The target here is MftB, a mycofactocin system protein from Devosia, and the binder is a minibinder of 79 residues. Nothing in this lesson was measured: the structures and the binding outcomes are all computational predictions.

Target sequence: MTEIAPDTKFSSVDGIEVNRVPDGAMVYQNERERVHFLNPTALIVFELCGLNKTAGEIEAFIADAFGLDVAPTEAVKDCLASLLDEGLVVCAPSSAAP

Starting binder sequence: QNFPRKNRVKRVLRLFGGDPNLLKEFLIERAIELENLGLVRILPSDFKGPSITVDLRDEKRFERFMEIARRWLERKRRQ

In silico complex, binder last:
Amino acid sequence: MTEIAPDTKFSSVDGIEVNRVPDGAMVYQNERERVHFLNPTALIVFELCGLNKTAGEIEAFIADAFGLDVAPTEAVKDCLASLLDEGLVVCAPSSAAP
Amino acid sequence: QNFPRKNRVKRVLRLFGGDPNLLKEFLIERAIELENLGLVRILPSDFKGPSITVDLRDEKRFERFMEIARRWLERKRRQ
């Protein structure tokens, strides 16, 4: 299980095509030869990474967007790990500063 | 003159007539079969349903994916 710190920031990756569909989006990585269907949760997480949000900020936004009493920390972390593994997002290089 | 080599994403899109919703329908409807064949990865679903990834880089898997998609599209047209 990948540990993602709440203050870890993310960034989008260039060359990704996003096409909205009912209840999510089809996302195409032409250079990587991958196709994704992102459900509504994954799509929001992906978009917030493009706005350079932290994992904690993403969790809070998801809780508010879906009317949840408790932030779904593990689900968001699993989603972020998957997006990282697929090369749809990257961690911002904040570790360059000690 | 462009050399669009093995742009397998574009070949998938062309098969589905450039219709991203039709492609979504295929992936959702056939998700279990595709996962059992190792052709897609299904993220653990939350209450909003699954997210699905298709890796088209392997020629053998790509051709199998395309075959299943063609059969699905053919059956759908008969309906």
């Amino acid at each position: 299980m990948t540990e993602i710190a709440p203050d870890t920031k993310f960034s989008s990756v260039d060359g990704i095509e996003v096409n909205r569909v009912p209840d999510g989006a089809m996302v195409y990585q032409n250079e990587r030869e991958r196709v994704h269907f992102l459900n509504p949760t994954a799509l929001i997480v992906f978009e917030l990474c493009g706005l350079n949000k932290t994992a904690g900020e993403i969790e809070a936004f998801i809780a508010d967007a879906f009317g949840l009493d408790v932030a779904p920390t593990e689900a968001v972390k699993d989603c972020l790990a998957s997006l990282l593994d697929e090369g749809l997002v990257v961690c911002a290089p904040s570790s360059a500063a000690p | 003159q462009n050399f669009p080599r093995k742009n397998r994403v574009k070949r998938v899109l062309r098969l589905f007539g450039g219709d991203p919703n039709l492609l979504k329908e295929f992936l959702i409807e056939r998700a279990i079969e595709l996962e059992n064949l190792g052709l897609v990865r299904i993220l653990p679903s939350d209450f909003k349903g699954p997210s699905i990834t298709v890796d088209l880089r392997d020629e053998k898997r790509f051709e199998r994916f395309m075959e299943i998609a063609r059969r699905w599209l053919e059956r759908k047209r008969r309906q």

How does the starting design sit? Two helices and two strands of the binder share the work. On helix 1, Val9 and Leu13 lie against the target's Tyr28, and Val9 also reaches Asn30, Glu33 and Val35. On helix 2, Pro20, Asn21, Leu23, Lys24, Leu27 and Ile28 cover a patch that includes the target's Val21, Pro22, Met26 and Phe37. The binder's second strand lines up with a target strand, and the backbones of Ile52, Val54 and Leu56 hydrogen-bond to the backbones of the target's Phe37, Val35 and Glu33. Around this core sit polar contacts: binder Arg41 forms a salt bridge with target Glu86, binder Asp55 forms one with target Arg34, and binder Asp46 and Ser51 hydrogen-bond to target Asn39. Each mutant below is compared with the best design so far, which at first is this one.

Would Asn7→Gly together with Pro50→Tyr be a gain or a loss for binding to the target? A loss, by prediction, so the starting design stays the best design so far. Residue 7, in a loop, has no lasting contact with the target before or after. Residue 50, at the start of strand 2, only grazes the target's Phe37 and Asn39 either way. The visible change is nearby: binder Asp46 loses its hydrogen bonds to target Asn39 and Thr41, and Leu43 leaves Ser82, while Phe47 picks up Thr41, Ile62 and Pro72. The lost polar contacts may be the cost, but the two swaps can't be told apart.

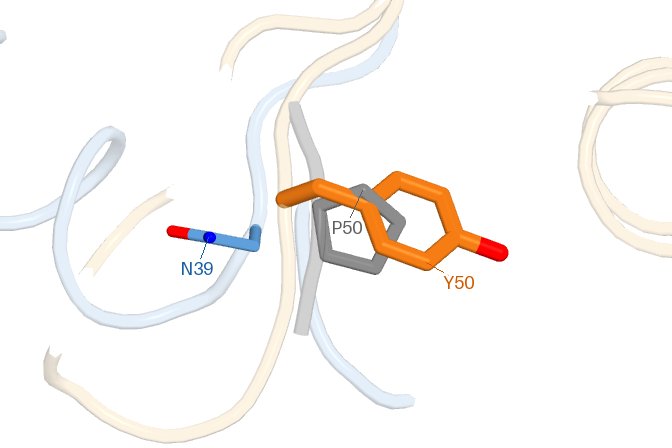
Close-up of the Pro50→Tyr swap, with the old side chain in gray, the new one in orange and the target's Asn39 in blue. Dashes in these pictures mark polar contacts in a single prediction; the discussion ignores those that don't recur across predictions.

Describe the predicted binding consequence of Leu27→Arg with Leu43→Val. Decline, and a large one; the best design so far is unchanged. In that design, Leu27 on helix 2 rests against the target's Met26, and Leu43 on strand 1 rests against Ser82. The mutant's modelled arrangement is too uncertain to read new contacts from. One plausible reason is that a charged arginine is a poor partner for greasy Met26, though the swap at 43 could share the blame.

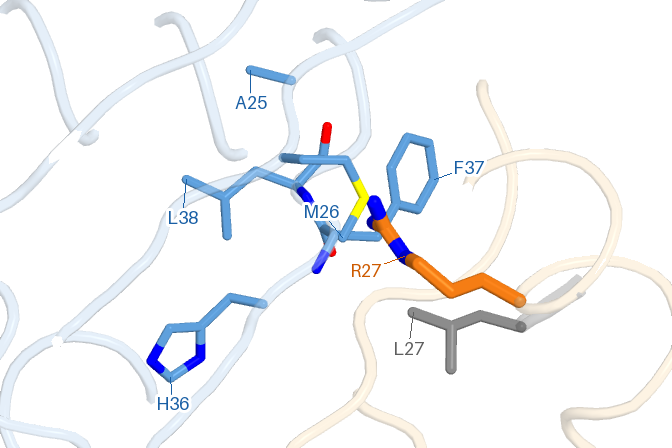
Close-up of Leu27→Arg, laid onto the earlier design's pose, with the target's Ala25, Met26, His36, Phe37 and Leu38.

True or false: relative to the best design so far, Arg8→Met plus Lys10→Leu would favor binding to the target. False; the pair is predicted to disfavor it strongly, and it is not kept. Both residues sit on helix 1. Arg8 just reaches the target's Glu33 and Lys10 just reaches Asn30, and the greasy replacements hold neither contact. Binder Asn21 gains a contact with target Val21, which evidently doesn't make up for it. Removing two positive charges near an acidic glutamate may be what hurts, but the mutant doesn't say which swap matters more.

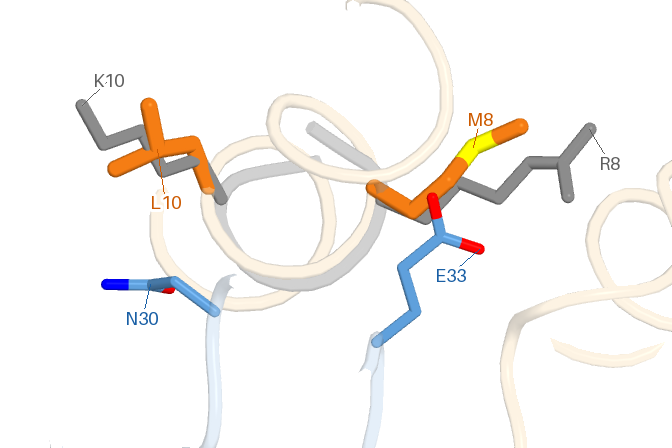
Close-up of Arg8→Met and Lys10→Leu, with the target's Asn30 and Glu33.

Would Ile28→Leu be a gain or a loss for binding? Neither one, as predicted, so the best design so far carries on as it was. Residue 28 is on helix 2, where isoleucine lies against the target's Phe37. Leucine does the same. The two side chains are equally greasy and the same size, which probably explains why the swap makes so little difference.

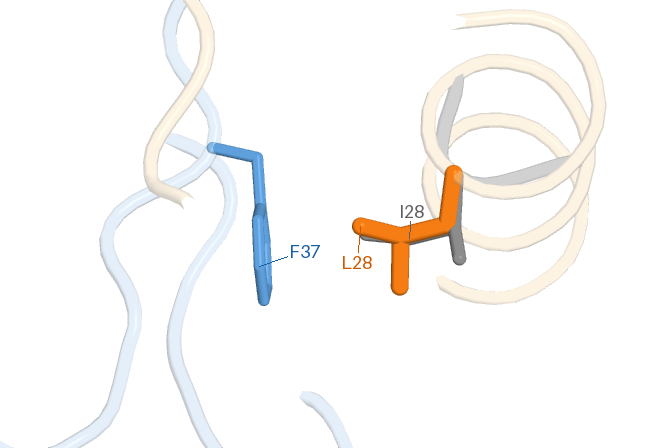
Close-up of Ile28→Leu, with the target's Phe37.

What verdict describes the expected binding consequence of Ser51→Asp with Leu56→Lys? Decline, again a large one, and neither swap is carried forward. Before the change, Ser51 on strand 2 hydrogen-bonds to target Asn39, both to its side chain and to its backbone. Leu56, in the loop that follows, lies against target Glu33 and shares a backbone hydrogen bond with it. The mutant's pose is too doubtful to show what replaces these contacts. The new charges may be unwelcome here, but this pair alone can't show which one.

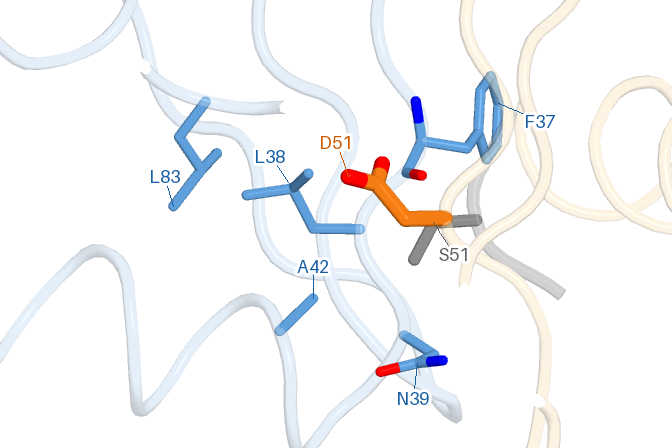
Close-up of Ser51→Asp, with the target's Phe37, Leu38, Asn39, Ala42 and Leu83.

True or false: Glu25→Lys would favor binding, relative to the best design so far. False; binding is predicted to be about the same, and the best design so far is left alone. Residue 25 is on helix 2 but makes no steady contact with the target, as glutamate or as lysine. Even a reversal of charge seems to matter little when the side chain has nothing on the target to meet.

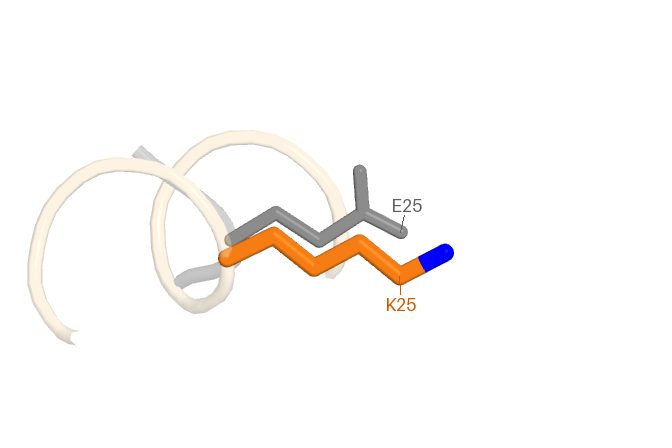
Close-up of Glu25→Lys, where no target residue is close enough to be drawn.

Would Val9→Ala be a gain or a loss? A loss, says the prediction, and valine stays. On helix 1, Val9 touches four target residues: Tyr28, Asn30, Glu33 and Val35. Alanine keeps only Asn30. Here a single swap stands alone, so the inference is fairly clean: the smaller side chain probably leaves too little surface against Tyr28 and Val35.

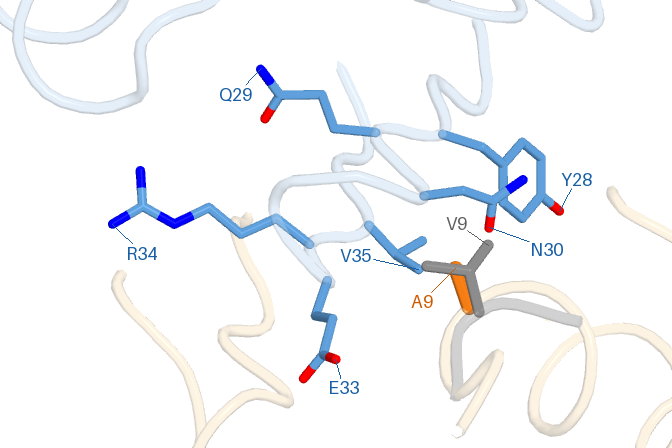
Close-up of Val9→Ala, with the target's Tyr28, Gln29, Asn30, Glu33, Arg34 and Val35.

What would Thr53→Tyr with Asp55→Trp do to binding? Weaken it, and by a large margin in the prediction, so both original residues remain. Both positions are on strand 2. Thr53 hydrogen-bonds to target His36 and also touches Glu86; tyrosine loses that hydrogen bond but spreads over His36, Leu38, Ser82 and Glu86. Asp55 has a salt bridge with target Arg34; tryptophan gives it up for a hydrogen bond to Glu86. Leu43 also leaves Ser82, and Arg57 leaves Glu33. Two bulky rings may simply be too much for this strand, though neither swap is tested alone here.

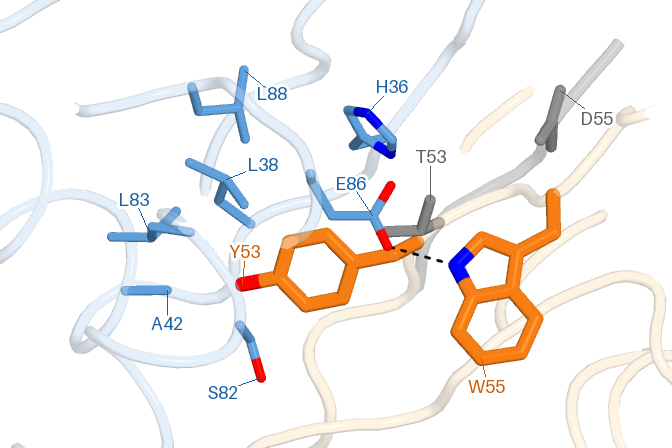
Close-up of Thr53→Tyr and Asp55→Trp, with the target's His36, Leu38, Ala42, Ser82, Leu83, Glu86 and Leu88.

True or false: Val9→Phe with Phe47→Met would favor binding to the target. False; it is predicted to disfavor binding, and the best design so far holds. At position 9 on helix 1, phenylalanine still meets the target's Tyr28 and Val35 but no longer Asn30 or Glu33. In the loop between the strands, Phe47 lies against target Phe66 and Leu68, and methionine keeps neither. Leu13 also loses Tyr28. The lost aromatic side chain at 47 may matter, but the larger one at 9 could be at fault too.

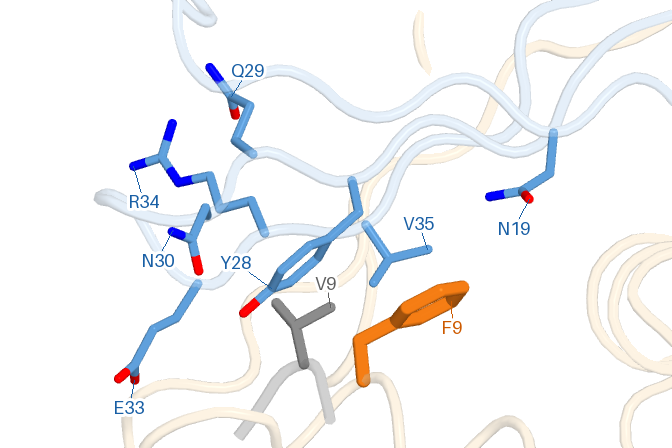
Close-up of Val9→Phe, with the target's Asn19, Tyr28, Gln29, Asn30, Glu33, Arg34 and Val35.

Would Pro44→Phe be a gain or a loss for binding? A gain, by prediction, and this mutant becomes the best design so far. Residue 44 is on strand 1. Proline makes no steady contact with the target there, while phenylalanine lies against Thr41 and Cys79. Next door, the backbone of Leu43 gains a hydrogen bond to target Ser82, and its side chain now also meets Glu86. The likely reason is size: a large greasy ring covers target surface that proline leaves bare.

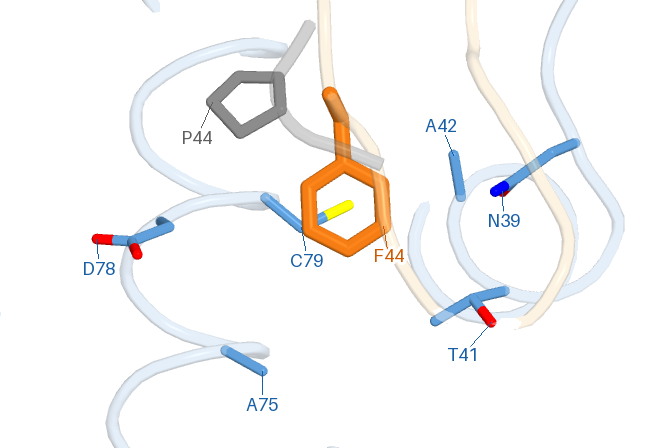
Close-up of Pro44→Phe, with the old binder laid onto the new pose and the target's Asn39, Thr41, Ala42, Ala75, Asp78 and Cys79.

Describe the predicted effect of Arg5→Gln with Phe44→Met, now made on the Phe44 design. None, or close to it, so Arg5 and Phe44 stay. Arg5, in a loop, barely reaches target Glu33, and glutamine doesn't reach it. Arg8 does move against that glutamate, however. Methionine at 44 still covers Thr41 and Cys79 and adds Ala42. It is large and greasy, as phenylalanine is, which may be why the position accepts either.

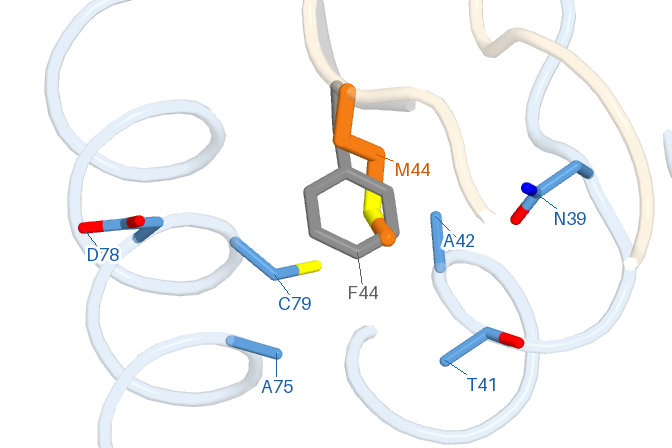
Close-up of Phe44→Met, with the target's Asn39, Thr41, Ala42, Ala75, Asp78 and Cys79.

True or false: Lys24→Trp plus Ile52→Tyr would favor binding, relative to the best design so far. False; binding is predicted to be roughly unaffected, and the design is not updated. On helix 2, Lys24 hydrogen-bonds to the backbone of target Pro22 and lies over Val21, Met26 and Phe37. Tryptophan keeps all of that and touches Pro22's side chain as well. On strand 2, residue 52 keeps its backbone pairing with target Phe37, whichever side chain it carries. Small losses at Pro20 and Asn21 sit beside a new contact from Leu23 to Tyr28, so an even outcome is no surprise.

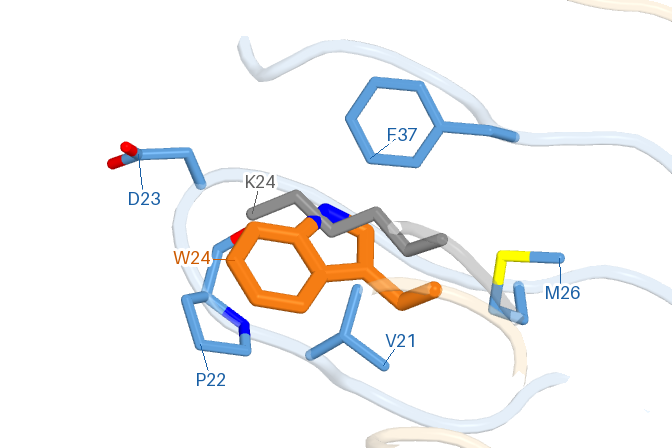
Close-up of Lys24→Trp, with the target's Val21, Pro22, Asp23, Met26 and Phe37.

Would Leu13→Gly with Leu43→Ile be a gain or a loss? A gain, as predicted, and both swaps go into the best design so far. Glycine at 13, on helix 1, gives up leucine's contact with the target's Tyr28. Isoleucine at 43, on strand 1, keeps the backbone hydrogen bond to Ser82 and the contact with Glu86, though its side chain no longer presses on Ser82. On paper that is fewer contacts, so the contacts don't explain the gain, and nothing here shows which swap brings it.

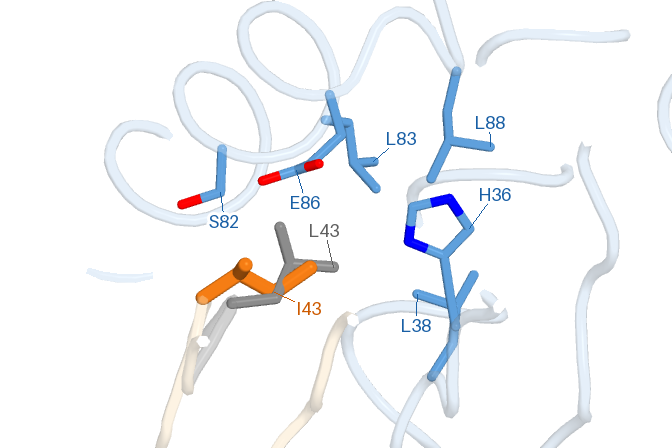
Close-up of Leu43→Ile, with the target's His36, Leu38, Ser82, Leu83, Glu86 and Leu88.

What is the binding consequence of Leu56→Tyr? None worth counting, according to the prediction, so leucine remains. In the loop after strand 2, residue 56 keeps its backbone hydrogen bond with target Glu33 and its side-chain contact there, and tyrosine also reaches Val35. Elsewhere Val9 loses Asn30, and Lys24 and Leu27 both lose Met26. The added contact and the lost ones may roughly cancel.

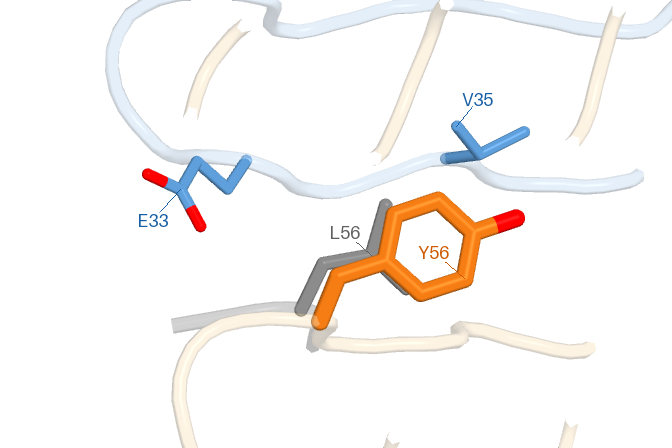
Close-up of Leu56→Tyr, with the target's Glu33 and Val35.

True or false: Ser51→Asp with Ile52→Val would favor binding to the target. False; it is predicted to disfavor it greatly, and the best design so far stands. Both swaps are on strand 2. Valine keeps the backbone pairing with target Phe37. Aspartate even keeps serine's hydrogen bonds to Asn39, while also lying against Leu38. Lys24 trades its hydrogen bond at Pro22 for a salt bridge with target Asp23, and Ile43 loses its backbone hydrogen bond to Ser82. A negative charge set against greasy Leu38 may be costly, but the contacts alone hardly account for so large a drop.

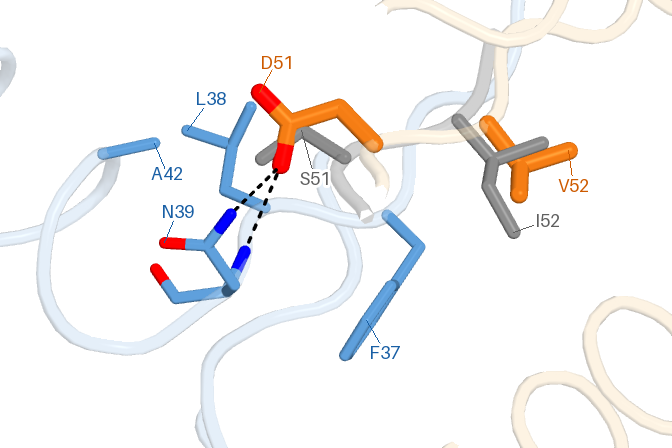
Close-up of Ser51→Asp and Ile52→Val, with the target's Phe37, Leu38, Asn39 and Ala42.

Would Phe44→Pro be a gain or a loss for binding? A loss, and a large one in the prediction, so phenylalanine stays. In the best design so far, Phe44 lies against target Asn39, Thr41 and Cys79. Proline holds none of them, and the neighboring Ile43 loses its backbone hydrogen bond to Ser82, though its side chain touches that serine again. With only one swap made, the inference is that strand 1 needs the bulk of the ring here.

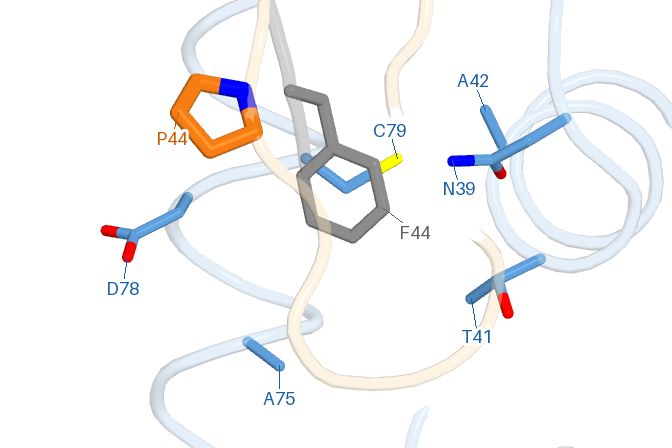
Close-up of Phe44→Pro, with the target's Asn39, Thr41, Ala42, Ala75, Asp78 and Cys79.

Describe what Arg41→Ser with Phe44→Ala is predicted to do to binding. Harm, of a plain rather than drastic kind, and neither swap is kept. Arg41, on strand 1, has a salt bridge with target Glu86, although it also sits near the like-charged Arg34. Serine reaches neither. Alanine at 44 only brushes Asn39, leaving Thr41 and Cys79 uncovered. Lost charge pairing and lost bulk could both contribute, and this mutant doesn't separate them.

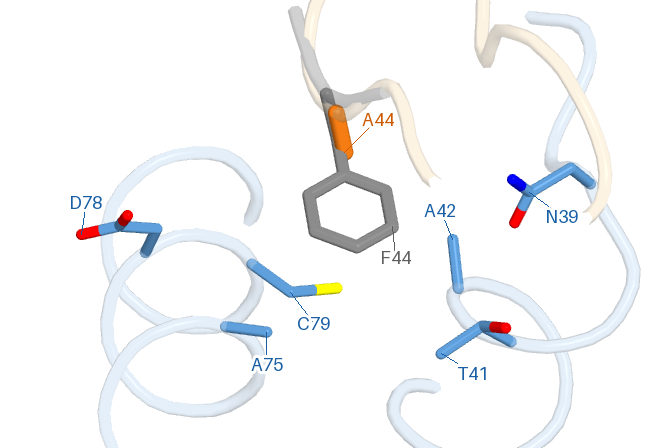
Close-up of Phe44→Ala, with the target's Asn39, Thr41, Ala42, Ala75, Asp78 and Cys79.

True or false: Thr53→Ser would favor binding, relative to the best design so far. False; binding is predicted to stay about the same, and threonine is retained. On strand 2, serine keeps the hydrogen bond to target His36 but loses the closer side-chain contact with His36 and Glu86. The salt bridge between binder Asp55 and target Arg34 also disappears from the model, yet the outcome hardly moves. The shared hydroxyl group, which can still hydrogen-bond, may be what counts most here.

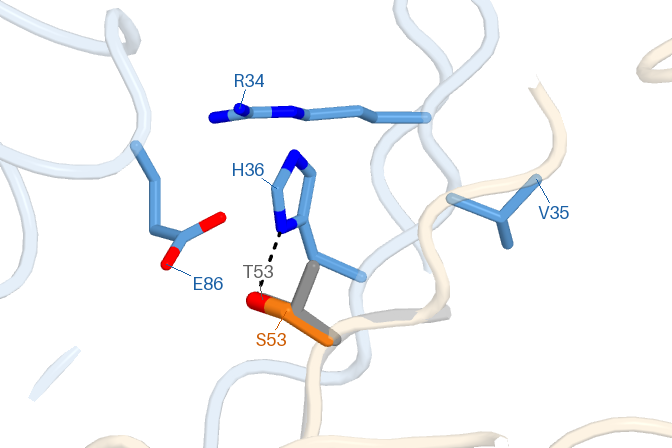
Close-up of Thr53→Ser, with the target's Arg34, Val35, His36 and Glu86.

Would Ile43→Glu be a gain or a loss? A loss, by prediction, and isoleucine keeps its place. The backbone of residue 43 still hydrogen-bonds to target Ser82, so that part of strand 1 holds. What changes is the side chain: greasy isoleucine lies against Glu86, while glutamate brings a second negative charge close to it. Thr53 loses its contact with Glu86 too, though Phe44 gains one with Ala75. Repulsion between like charges is the likely reason.

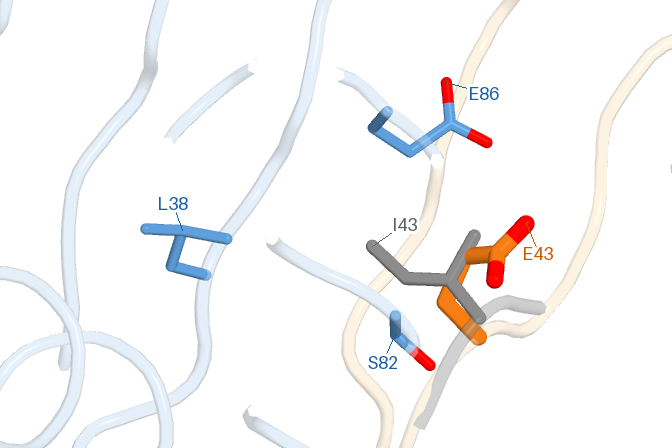
Close-up of Ile43→Glu, with the target's Leu38, Ser82 and Glu86.

The overall best is therefore the design carrying Leu13→Gly, Leu43→Ile and Pro44→Phe, and it is predicted to bind far better than the starting design.

Final binder sequence: QNFPRKNRVKRVGRLFGGDPNLLKEFLIERAIELENLGLVRIIFSDFKGPSITVDLRDEKRFERFMEIARRWLERKRRQ

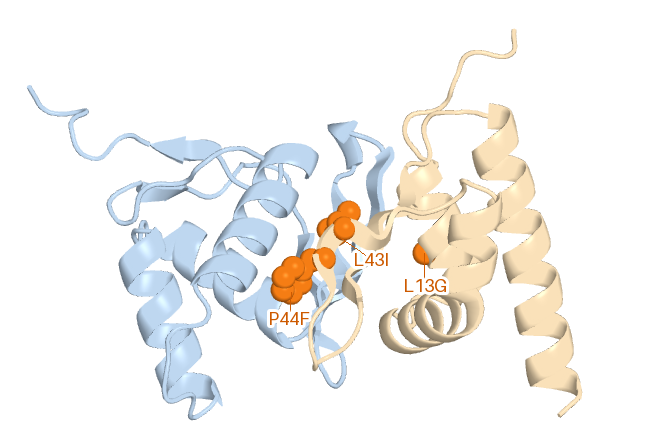
The whole final complex, with the target in pale blue, the binder in pale orange and the side chains that differ from the start as orange spheres.

So what does this target want from a binder? The predictions favor a strand that pairs with the target's Glu33, Val35 and Phe37 through backbone hydrogen bonds, as residues 52, 54 and 56 do. Side chains at 52 and 56 then seem fairly free: tyrosine is tolerated at both, although at 52 it was tried only alongside Lys24→Trp.

The clearest lesson is at binder position 44, which faces target Thr41 and Cys79. It favors a large greasy side chain. Phenylalanine does well and methionine looks similar, while proline is predicted to be much worse and alanine appears in a weaker pair. Beside it, position 43 favors leucine or isoleucine over glutamate, because target Glu86 is close by. That same glutamate gives Arg41 a partner, so a positive charge at 41 looks sensible, if not proven on its own.

On helix 1, position 9 favors valine. Alanine is predicted to be too small, and phenylalanine does no better in the one pair that includes it. Arg8 and Lys10 are best left positive near target Glu33, at least one of them. Leu13 seems dispensable, since glycine there came with a gain. On helix 2, position 28 takes leucine or isoleucine against Phe37, and a charge at 27, against Met26, is a risk not yet isolated.

On strand 2, position 51 favors small, uncharged serine beside Asn39; aspartate appears in two sharply weaker mutants, each with a companion swap. Position 53 accepts threonine or serine near His36, and large rings at 53 and 55 together are best avoided. Where a side chain meets nothing, as at 25, a swap is expected to change little.